Nanobody design against a Vagococcus DUF952 domain-containing protein

Target, a DUF952 domain-containing protein from Vagococcus: MIKLLIYRMLSEKEWNENKNKQIYEPEELVRDGFIHFSFKNQLIDVANAVYQKYEKLIVLEVNAEKLTHPESLKIEDLYHYGVDYPHLYSPLNLSAIVAQFEMVHLETGFQFNLG

Starting nanobody (VHH): QVQLQESGGGLVQAGGSLRLSCAASGRSISLFDMGWFRQAPGKEREFVATIGRIRGTTYYTDSVKGRFTISRDNAKNTVYLQMNSLKPDDTAVYYCAASLAPGGSIDDEDEYDYWGQGTQVTVSS

This is the structural model for those sequences.
Amino acid sequence: MIKLLIYRMLSEKEWNENKNKQIYEPEELVRDGFIHFSFKNQLIDVANAVYQKYEKLIVLEVNAEKLTHPESLKIEDLYHYGVDYPHLYSPLNLSAIVAQFEMVHLETGFQFNLG
Amino acid sequence: QVQLQESGGGLVQAGGSLRLSCAASGRSISLFDMGWFRQAPGKEREFVATIGRIRGTTYYTDSVKGRFTISRDNAKNTVYLQMNSLKPDDTAVYYCAASLAPGGSIDDEDEYDYWGQGTQVTVSS
């Protein structure tokens, strides 16, 4: 069985406010109806496109099989970009996070922090 | 990149109304959550209202709830702030702002990537 991994990028501030909770319910979930995720191969492009003002991003690796509400995960292209993105239409149980990384903003764009 | 230009500010008597407009160019506002902030003399800039890009859900700071209405017209690439029952405390420079990243707090100015130059609203007693 192929493990489906999805990725949430967020600021260090937002993560510090949420990392000690059992669920992550960002304001965008109420506002938009879902939490934005990315696949791994989309992370650099999305970070460079929408997160340019951040010096560092926290990246949460989520195993979709561990979601409390796996039926709420939709793979879709709502904005008609021509590429699908994972959208979670429920809060995220933090127990589904299997790894945490950082990306750092260099003059040439974001890179994974391999340190 | 998107450029934002506010208009519609001016002098109005307390109890009056104004409608601010924020015209965008360069990119469609459908890509952004859009917001209004204001800065009174000698104070830090504060959140006023935001409208979401997906569902058009609106949020307001408590002091303007019931009096102000944010709206968006994606076809005209314009965001509006209808301000009714204006009070002297509403006197400020009003800024339109756009947020591209989906996360973070809607009332945190650091979550907004693009800003207009501002339009002055003065409410006389």

The site centred on the target's helical stretch from E27 to D32, with F34, H36 and Y79 nearby, and on a second patch from V50 to Y54. The nanobody's CDR1 and CDR2 met the first region around target R31 and D32, while CDR3 spanned both and also reached target K13. Residues are numbered sequentially along each chain, not by an antibody scheme.

All structures and binding effects described here came from computational prediction, not from laboratory measurement. Each round made one replacement in the best design so far.

Round 1 made the replacement L100Y in CDR3, where the leucine rested against target V50. The predicted binding call was a loss. The tyrosine variant could not be placed reliably, but a larger, more polar ring may have fitted this small hydrophobic contact poorly.

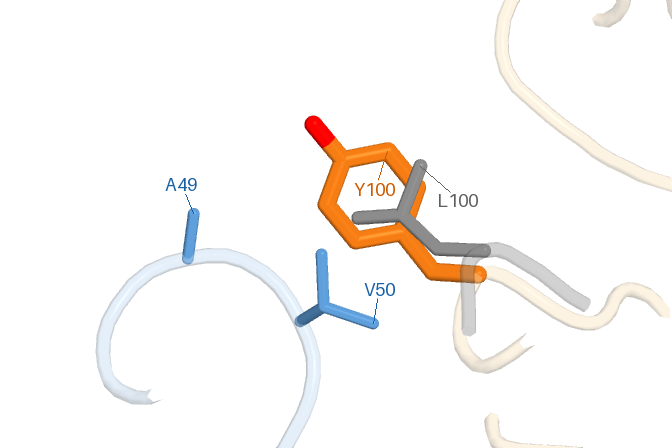
L100Y beside target A49 and V50, with the old side chain in gray, the new one in orange and target residues in blue. Here and below, any dashes link polar atoms that lie close in one sampled model; some don't hold up in repeat predictions, and the text doesn't count them.

Round 2 tried R55S in CDR2, where the arginine lay against target D32 and G33. Introducing it was predicted to lower binding. No dependable bound structure emerged. Serine probably lacked the reach to cover this surface, and it also removed a positive charge near an acidic residue.

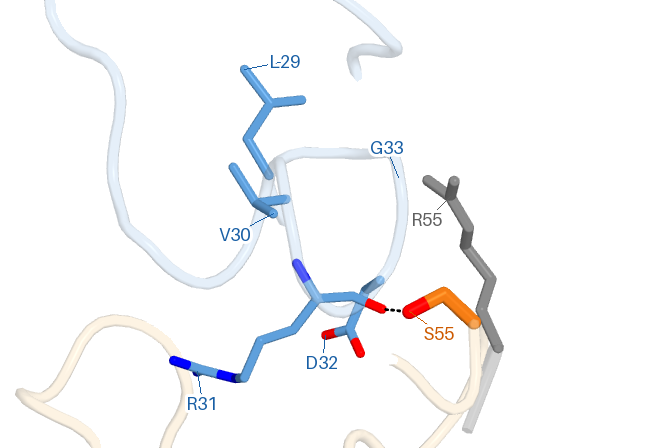
R55S with target residues L29 through G33.

In round 3, I54V shortened a CDR2 side chain that touched target D32, F34 and Y79. Set against the best design so far, the variant was a roughly equivalent binder in the prediction and was not kept. Valine held on to target D32 and F34 but lost Y79, suggesting that this last contact added little.

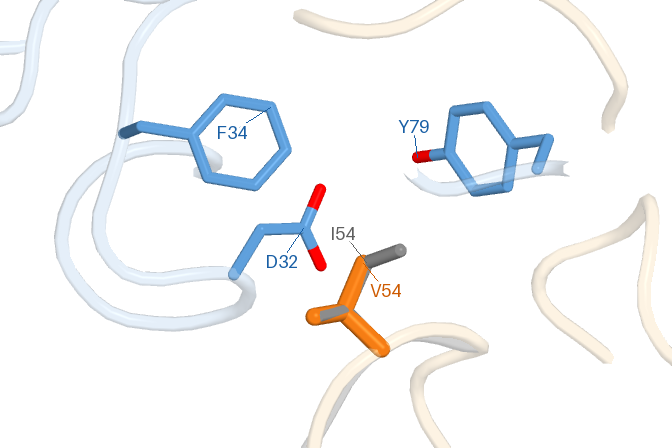
I54V with target D32, F34 and Y79.

Round 4 made R55G, removing the CDR2 side chain that covered target D32 and G33. The variant was computed to perform worse than the best design so far, and its placement was uncertain. As with serine, losing the long, positive side chain was a plausible cause, and glycine may also have loosened the loop.

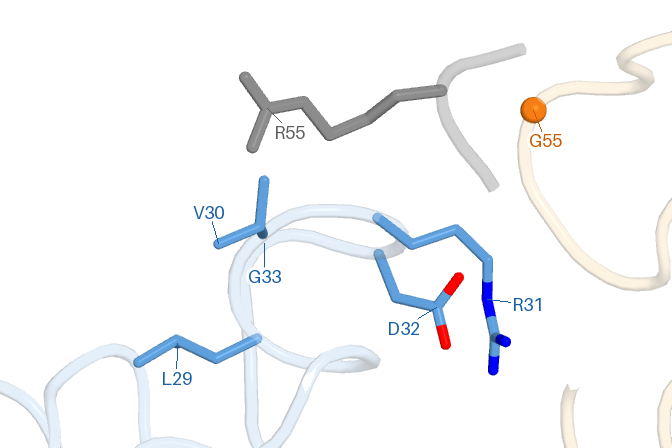
R55G with target residues L29 through G33.

Round 5 introduced G104N at a CDR3 glycine that only grazed target E14, E27 and R31. The predicted call was essentially no change, and glycine stayed. Asparagine appeared to be tolerated, although the complex was too uncertain to show how it fitted.

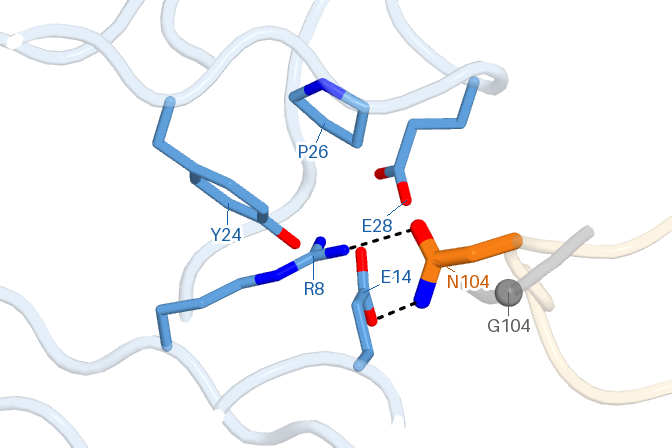
G104N with target R8, E14, Y24, P26 and E28.

Round 6 tested S105N in CDR3, where the serine made only faint contact with target E27. The replacement was expected to reduce binding. There was no trustworthy structure for the variant, and the serine's marginal contact did not explain the loss.

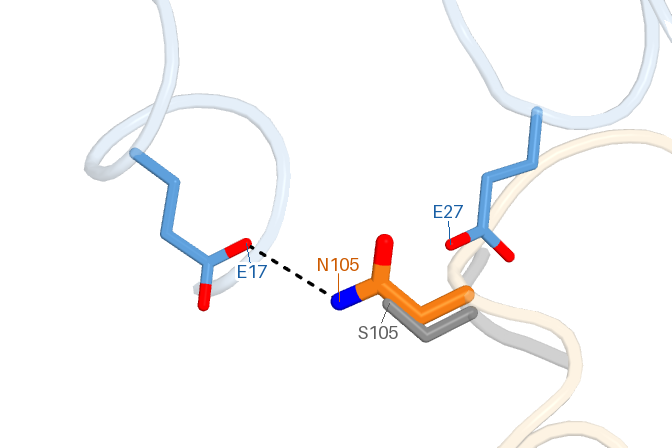
S105N with target E17 and E27.

In round 7, A101Y replaced a CDR3 alanine that sat against target Y51. The variant was a weaker predicted binder than the best design so far. Its contacts could not be assigned with confidence, but a space suited to a methyl group may have been too tight for a ring.

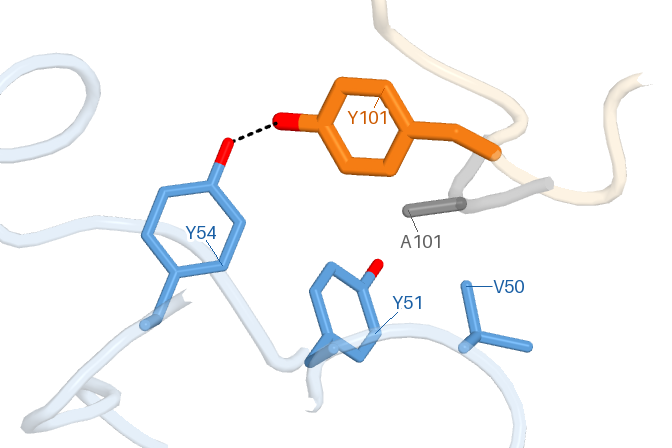
A101Y with target V50, Y51 and Y54.

Round 8 made D33G in CDR1, where the aspartate formed a salt bridge with target R31 while lying near the like-charged target D32. The variant performed worse in the prediction, with no clear binding arrangement. The salt bridge was probably worth more than any relief from repulsion.

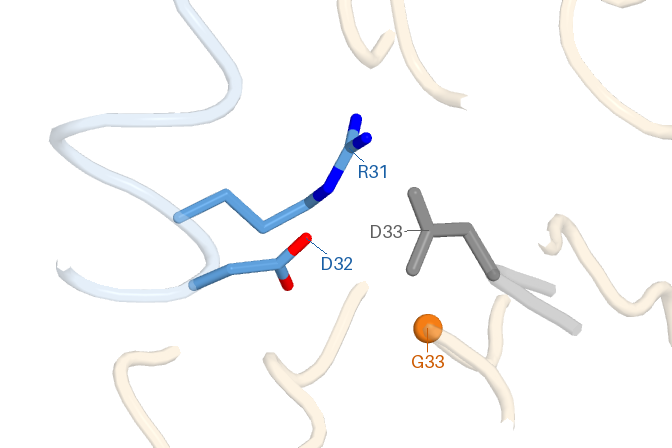
D33G with target R31 and D32.

Round 9 tried D113N at a CDR3 aspartate that leaned on target K53 and formed a salt bridge with it. The computed binding call was a loss. The new geometry was unresolved, but asparagine is similar in size and uncharged, which pointed to the missing charge.

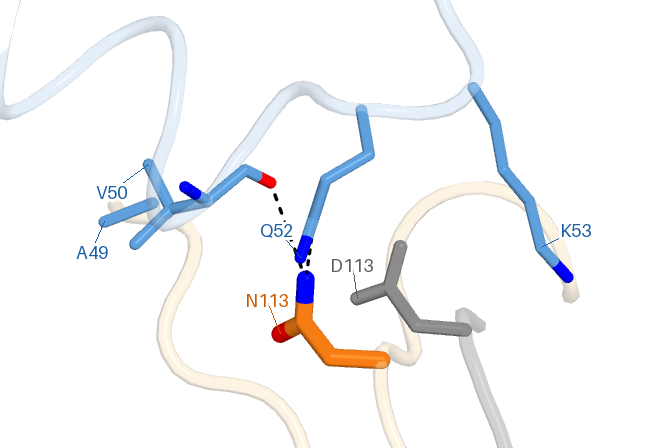
D113N with target A49, V50, Q52 and K53.

In round 10, Y112F removed the hydroxyl from a CDR3 tyrosine that brushed target K53. Introducing it was predicted to leave binding about intact, and it was not carried forward. The hydroxyl seemed dispensable, though no reliable structure was available to support that reading.

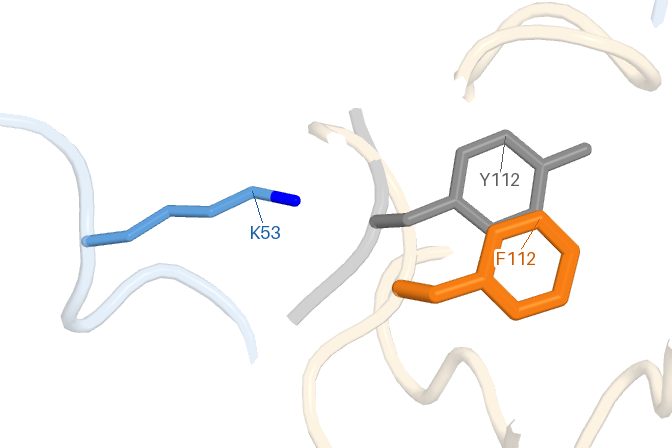
Y112F with target K53.

Round 11 made A101L at the CDR3 alanine next to target Y51. Compared with the best design so far, this variant was modelled as a weaker binder. It could not be positioned with confidence. With both an aliphatic and an aromatic replacement faring poorly, size looked like the shared problem.

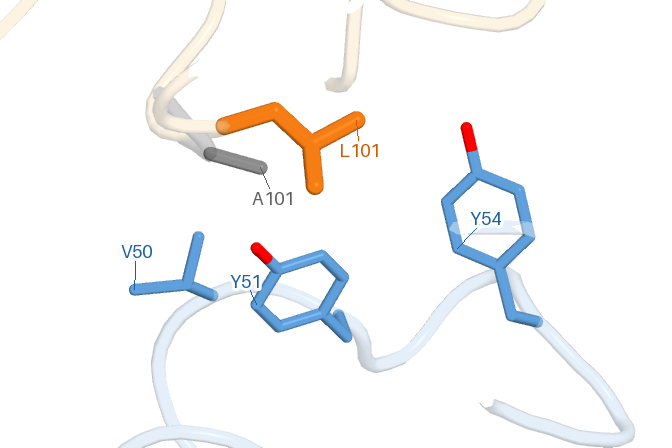
A101L with target V50, Y51 and Y54.

Round 12 tested I106V in CDR3, where the isoleucine lay against target R31 and its backbone hydrogen-bonded to target E27. The variant was predicted to perform on par with the best design so far, so isoleucine stayed. Valine preserved both interactions, suggesting that the extra carbon contributed little.

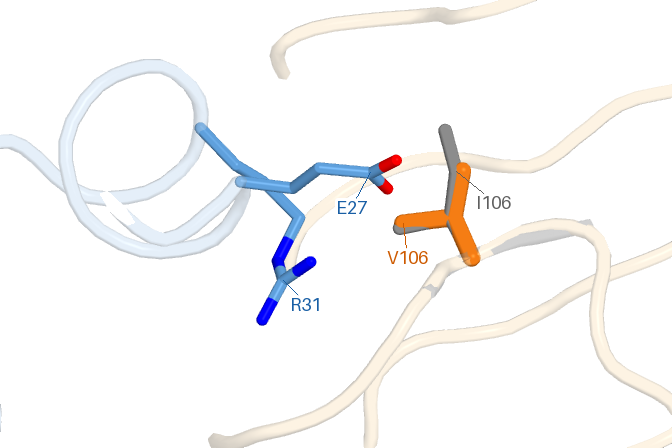
I106V with target E27 and R31.

In round 13, D113Y replaced the CDR3 aspartate paired with target K53. The predicted call for binding was a loss, and the bound arrangement was uncertain. Like asparagine, tyrosine could not supply a salt bridge, consistent with the negative charge being useful in the starting design.

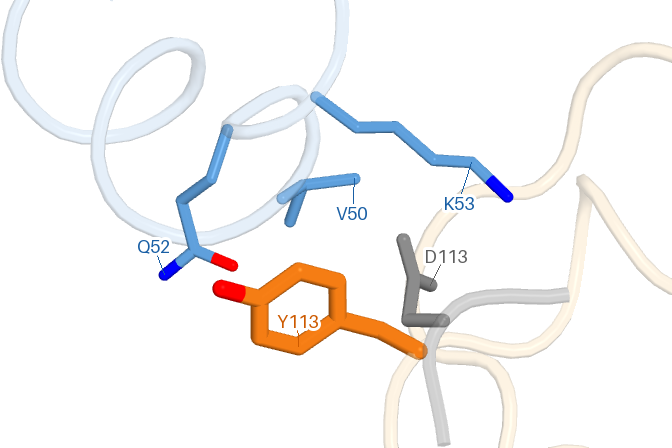
D113Y with target V50, Q52 and K53.

Round 14 introduced S99K at a CDR3 serine with no consistent target contact. The replacement was predicted to raise binding by a large margin, and the variant became the best design so far. The lysine itself sat near the like-charged target R31, which would ordinarily be unfavorable. Elsewhere, binder R55 gained hydrogen bonds to the backbone of target V30 and R31. The benefit was therefore probably indirect, perhaps a change in how the loops settled, since the lysine's own contacts did not explain it.

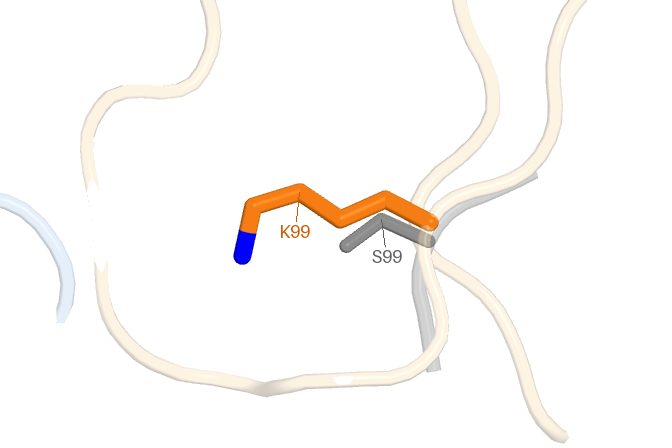
S99K, with no target residue close enough to be drawn.

Round 15 added D107S to the design carrying S99K. This CDR3 aspartate lay close to another negative charge, target E27. Set against the best design so far, the variant was a stronger predicted binder and was kept. The serine made no lasting target contact, but binder S105 gained a hydrogen bond to target E27, and binder I54 recovered a contact with target F34 that had lapsed. Removing the repulsion probably let the loop sit more comfortably beside the glutamate.

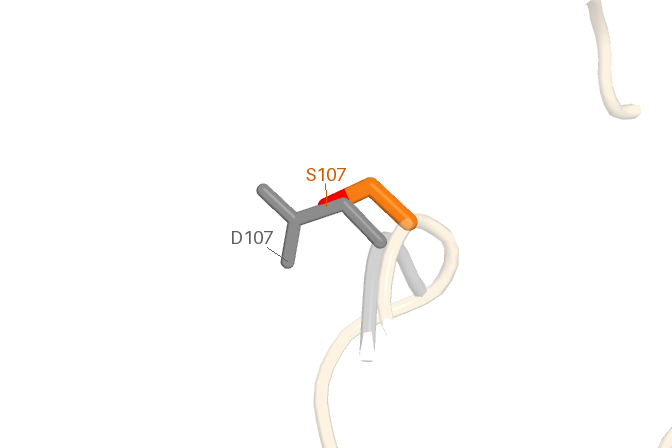
D107S, with no target residue near enough to be shown.

Round 16 made I106S on top of S99K and D107S. The CDR3 isoleucine now touched both target E27 and R31, with its backbone still hydrogen-bonded to E27. The variant was computed to perform better and became the best design so far. Serine retained the backbone bond and added hydrogen bonds to target E27 and R31. Binder Y59 also came against target E27, while binder S105 lost its bond to that residue. A small hydroxyl side chain apparently suited this charged pair better than the hydrocarbon of isoleucine or valine.

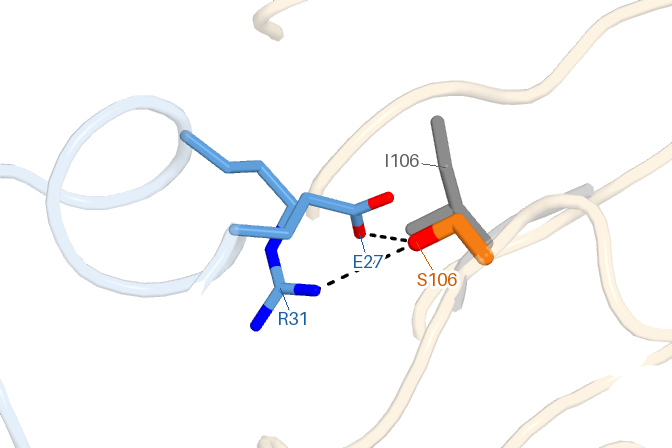
I106S with target E27 and R31.

In round 17, E109Q neutralized a CDR3 glutamate that had no persistent contact with the target. The predicted binding call was no real change, and glutamate stayed. Glutamine found no stable partner either, so the charge here seemed to matter little.

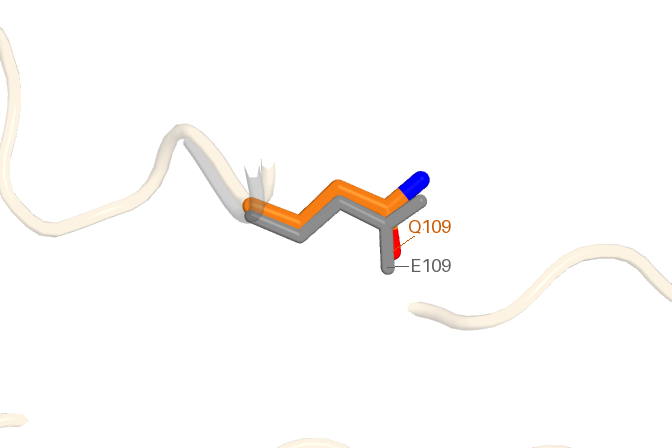
E109Q, with no target residue close enough to appear.

Round 18 tried A101W at the CDR3 alanine that still rested on target Y51. Introducing it was predicted to lower binding sharply. Tryptophan both contacted target Y51 and hydrogen-bonded to it, and binder D113 regained a salt bridge with target K53 that the best design so far lacked. These additions did not account for the loss. Taken with the tyrosine and leucine results, the likeliest reading was that bulk here disturbed the fit of the loop.

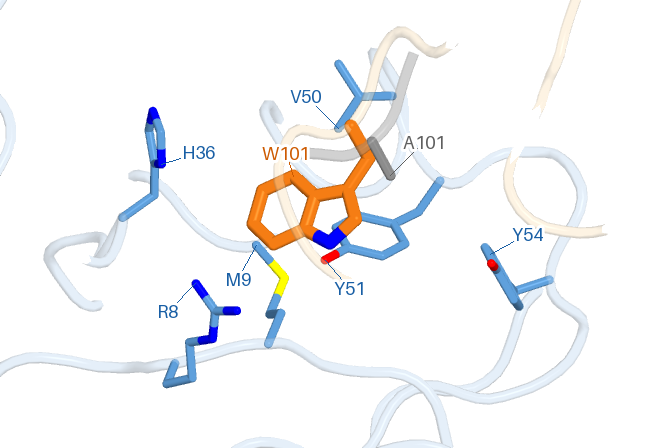
A101W with target R8, M9, H36, V50, Y51 and Y54.

Round 19 made G104F at the CDR3 glycine that lightly touched target E14, E27 and R31. The variant was modelled as a far weaker binder than the best design so far. The ring lay against target M9, L10, S11, E14, Y51 and Y54, and binder A101 picked up a contact with target V50, so lack of contact was not the evident problem. Because asparagine had been tolerated in the starting design, strain from the large ring seemed more likely than a strict need for glycine.

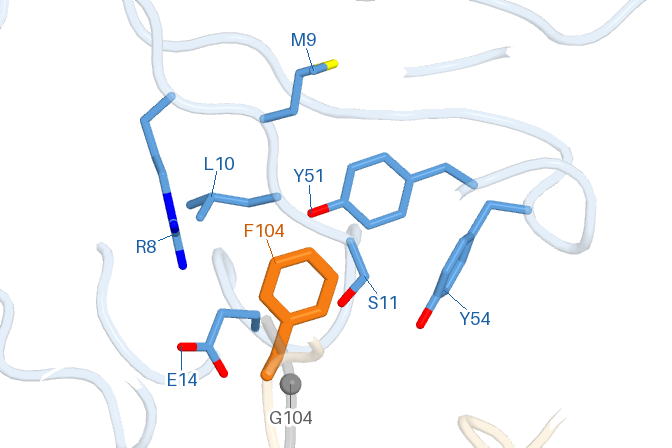
G104F with target R8, M9, L10, S11, E14, Y51 and Y54.

The best design overall came from round 16. It carried S99K, D107S and I106S, had a confidently modelled interface, and was predicted to bind far better than the starting nanobody.

Final design: QVQLQESGGGLVQAGGSLRLSCAASGRSISLFDMGWFRQAPGKEREFVATIGRIRGTTYYTDSVKGRFTISRDNAKNTVYLQMNSLKPDDTAVYYCAAKLAPGGSSSDEDEYDYWGQGTQVTVSS

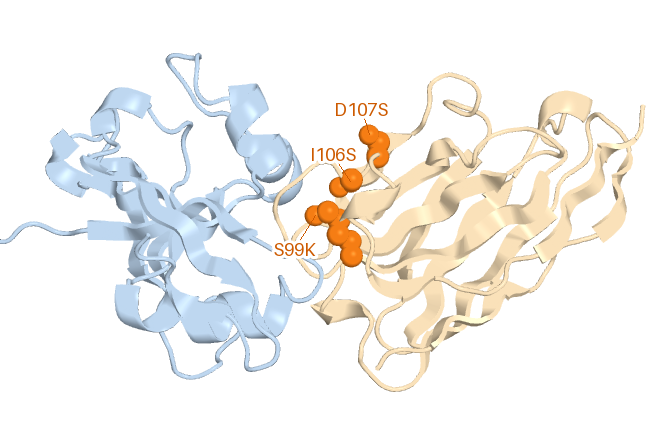
The whole final complex, with the target in pale blue, the binder in pale orange and the side chains changed by S99K, I106S and D107S as orange spheres.

The predictions favored a binder that surrounded target E27 and R31 with polar partners. In the final design, binder D33 supplied a salt bridge to target R31, S106 hydrogen-bonded to both residues, and Y59 lay against both. Binder R55 and T57 bonded to the backbone of target R31, and the backbone of binder P102 also engaged that arginine. The preferred binder side chains were an acid at 33, a long arginine at 55, a small hydroxyl at 106 and a neutral serine at 107, while isoleucine and valine served about equally at 54. Lysine at 99 gave the largest predicted gain, apparently indirectly.

At the second patch, the predictions favored modest hydrophobic side chains, with binder L100 on target V50 and A101 on target Y51. The backbones of binder D110 and Y112 held target K53, E111 bonded to target Y54, and D108 paired with target K13 outside this patch, although none of those bonds was tested directly. Aspartate was preferred at binder 113 in the starting design, even though its salt bridge was absent from the final one.

The changes to avoid, by these predictions, were a larger residue at binder 101, an aromatic ring at 100 or 104, asparagine at 105, stripping the side chain at 33 or 55, and a negative charge at 107 beside target E27. Suitable charge and small hydrogen-bonding groups did more for predicted binding than extra contact from bulky side chains.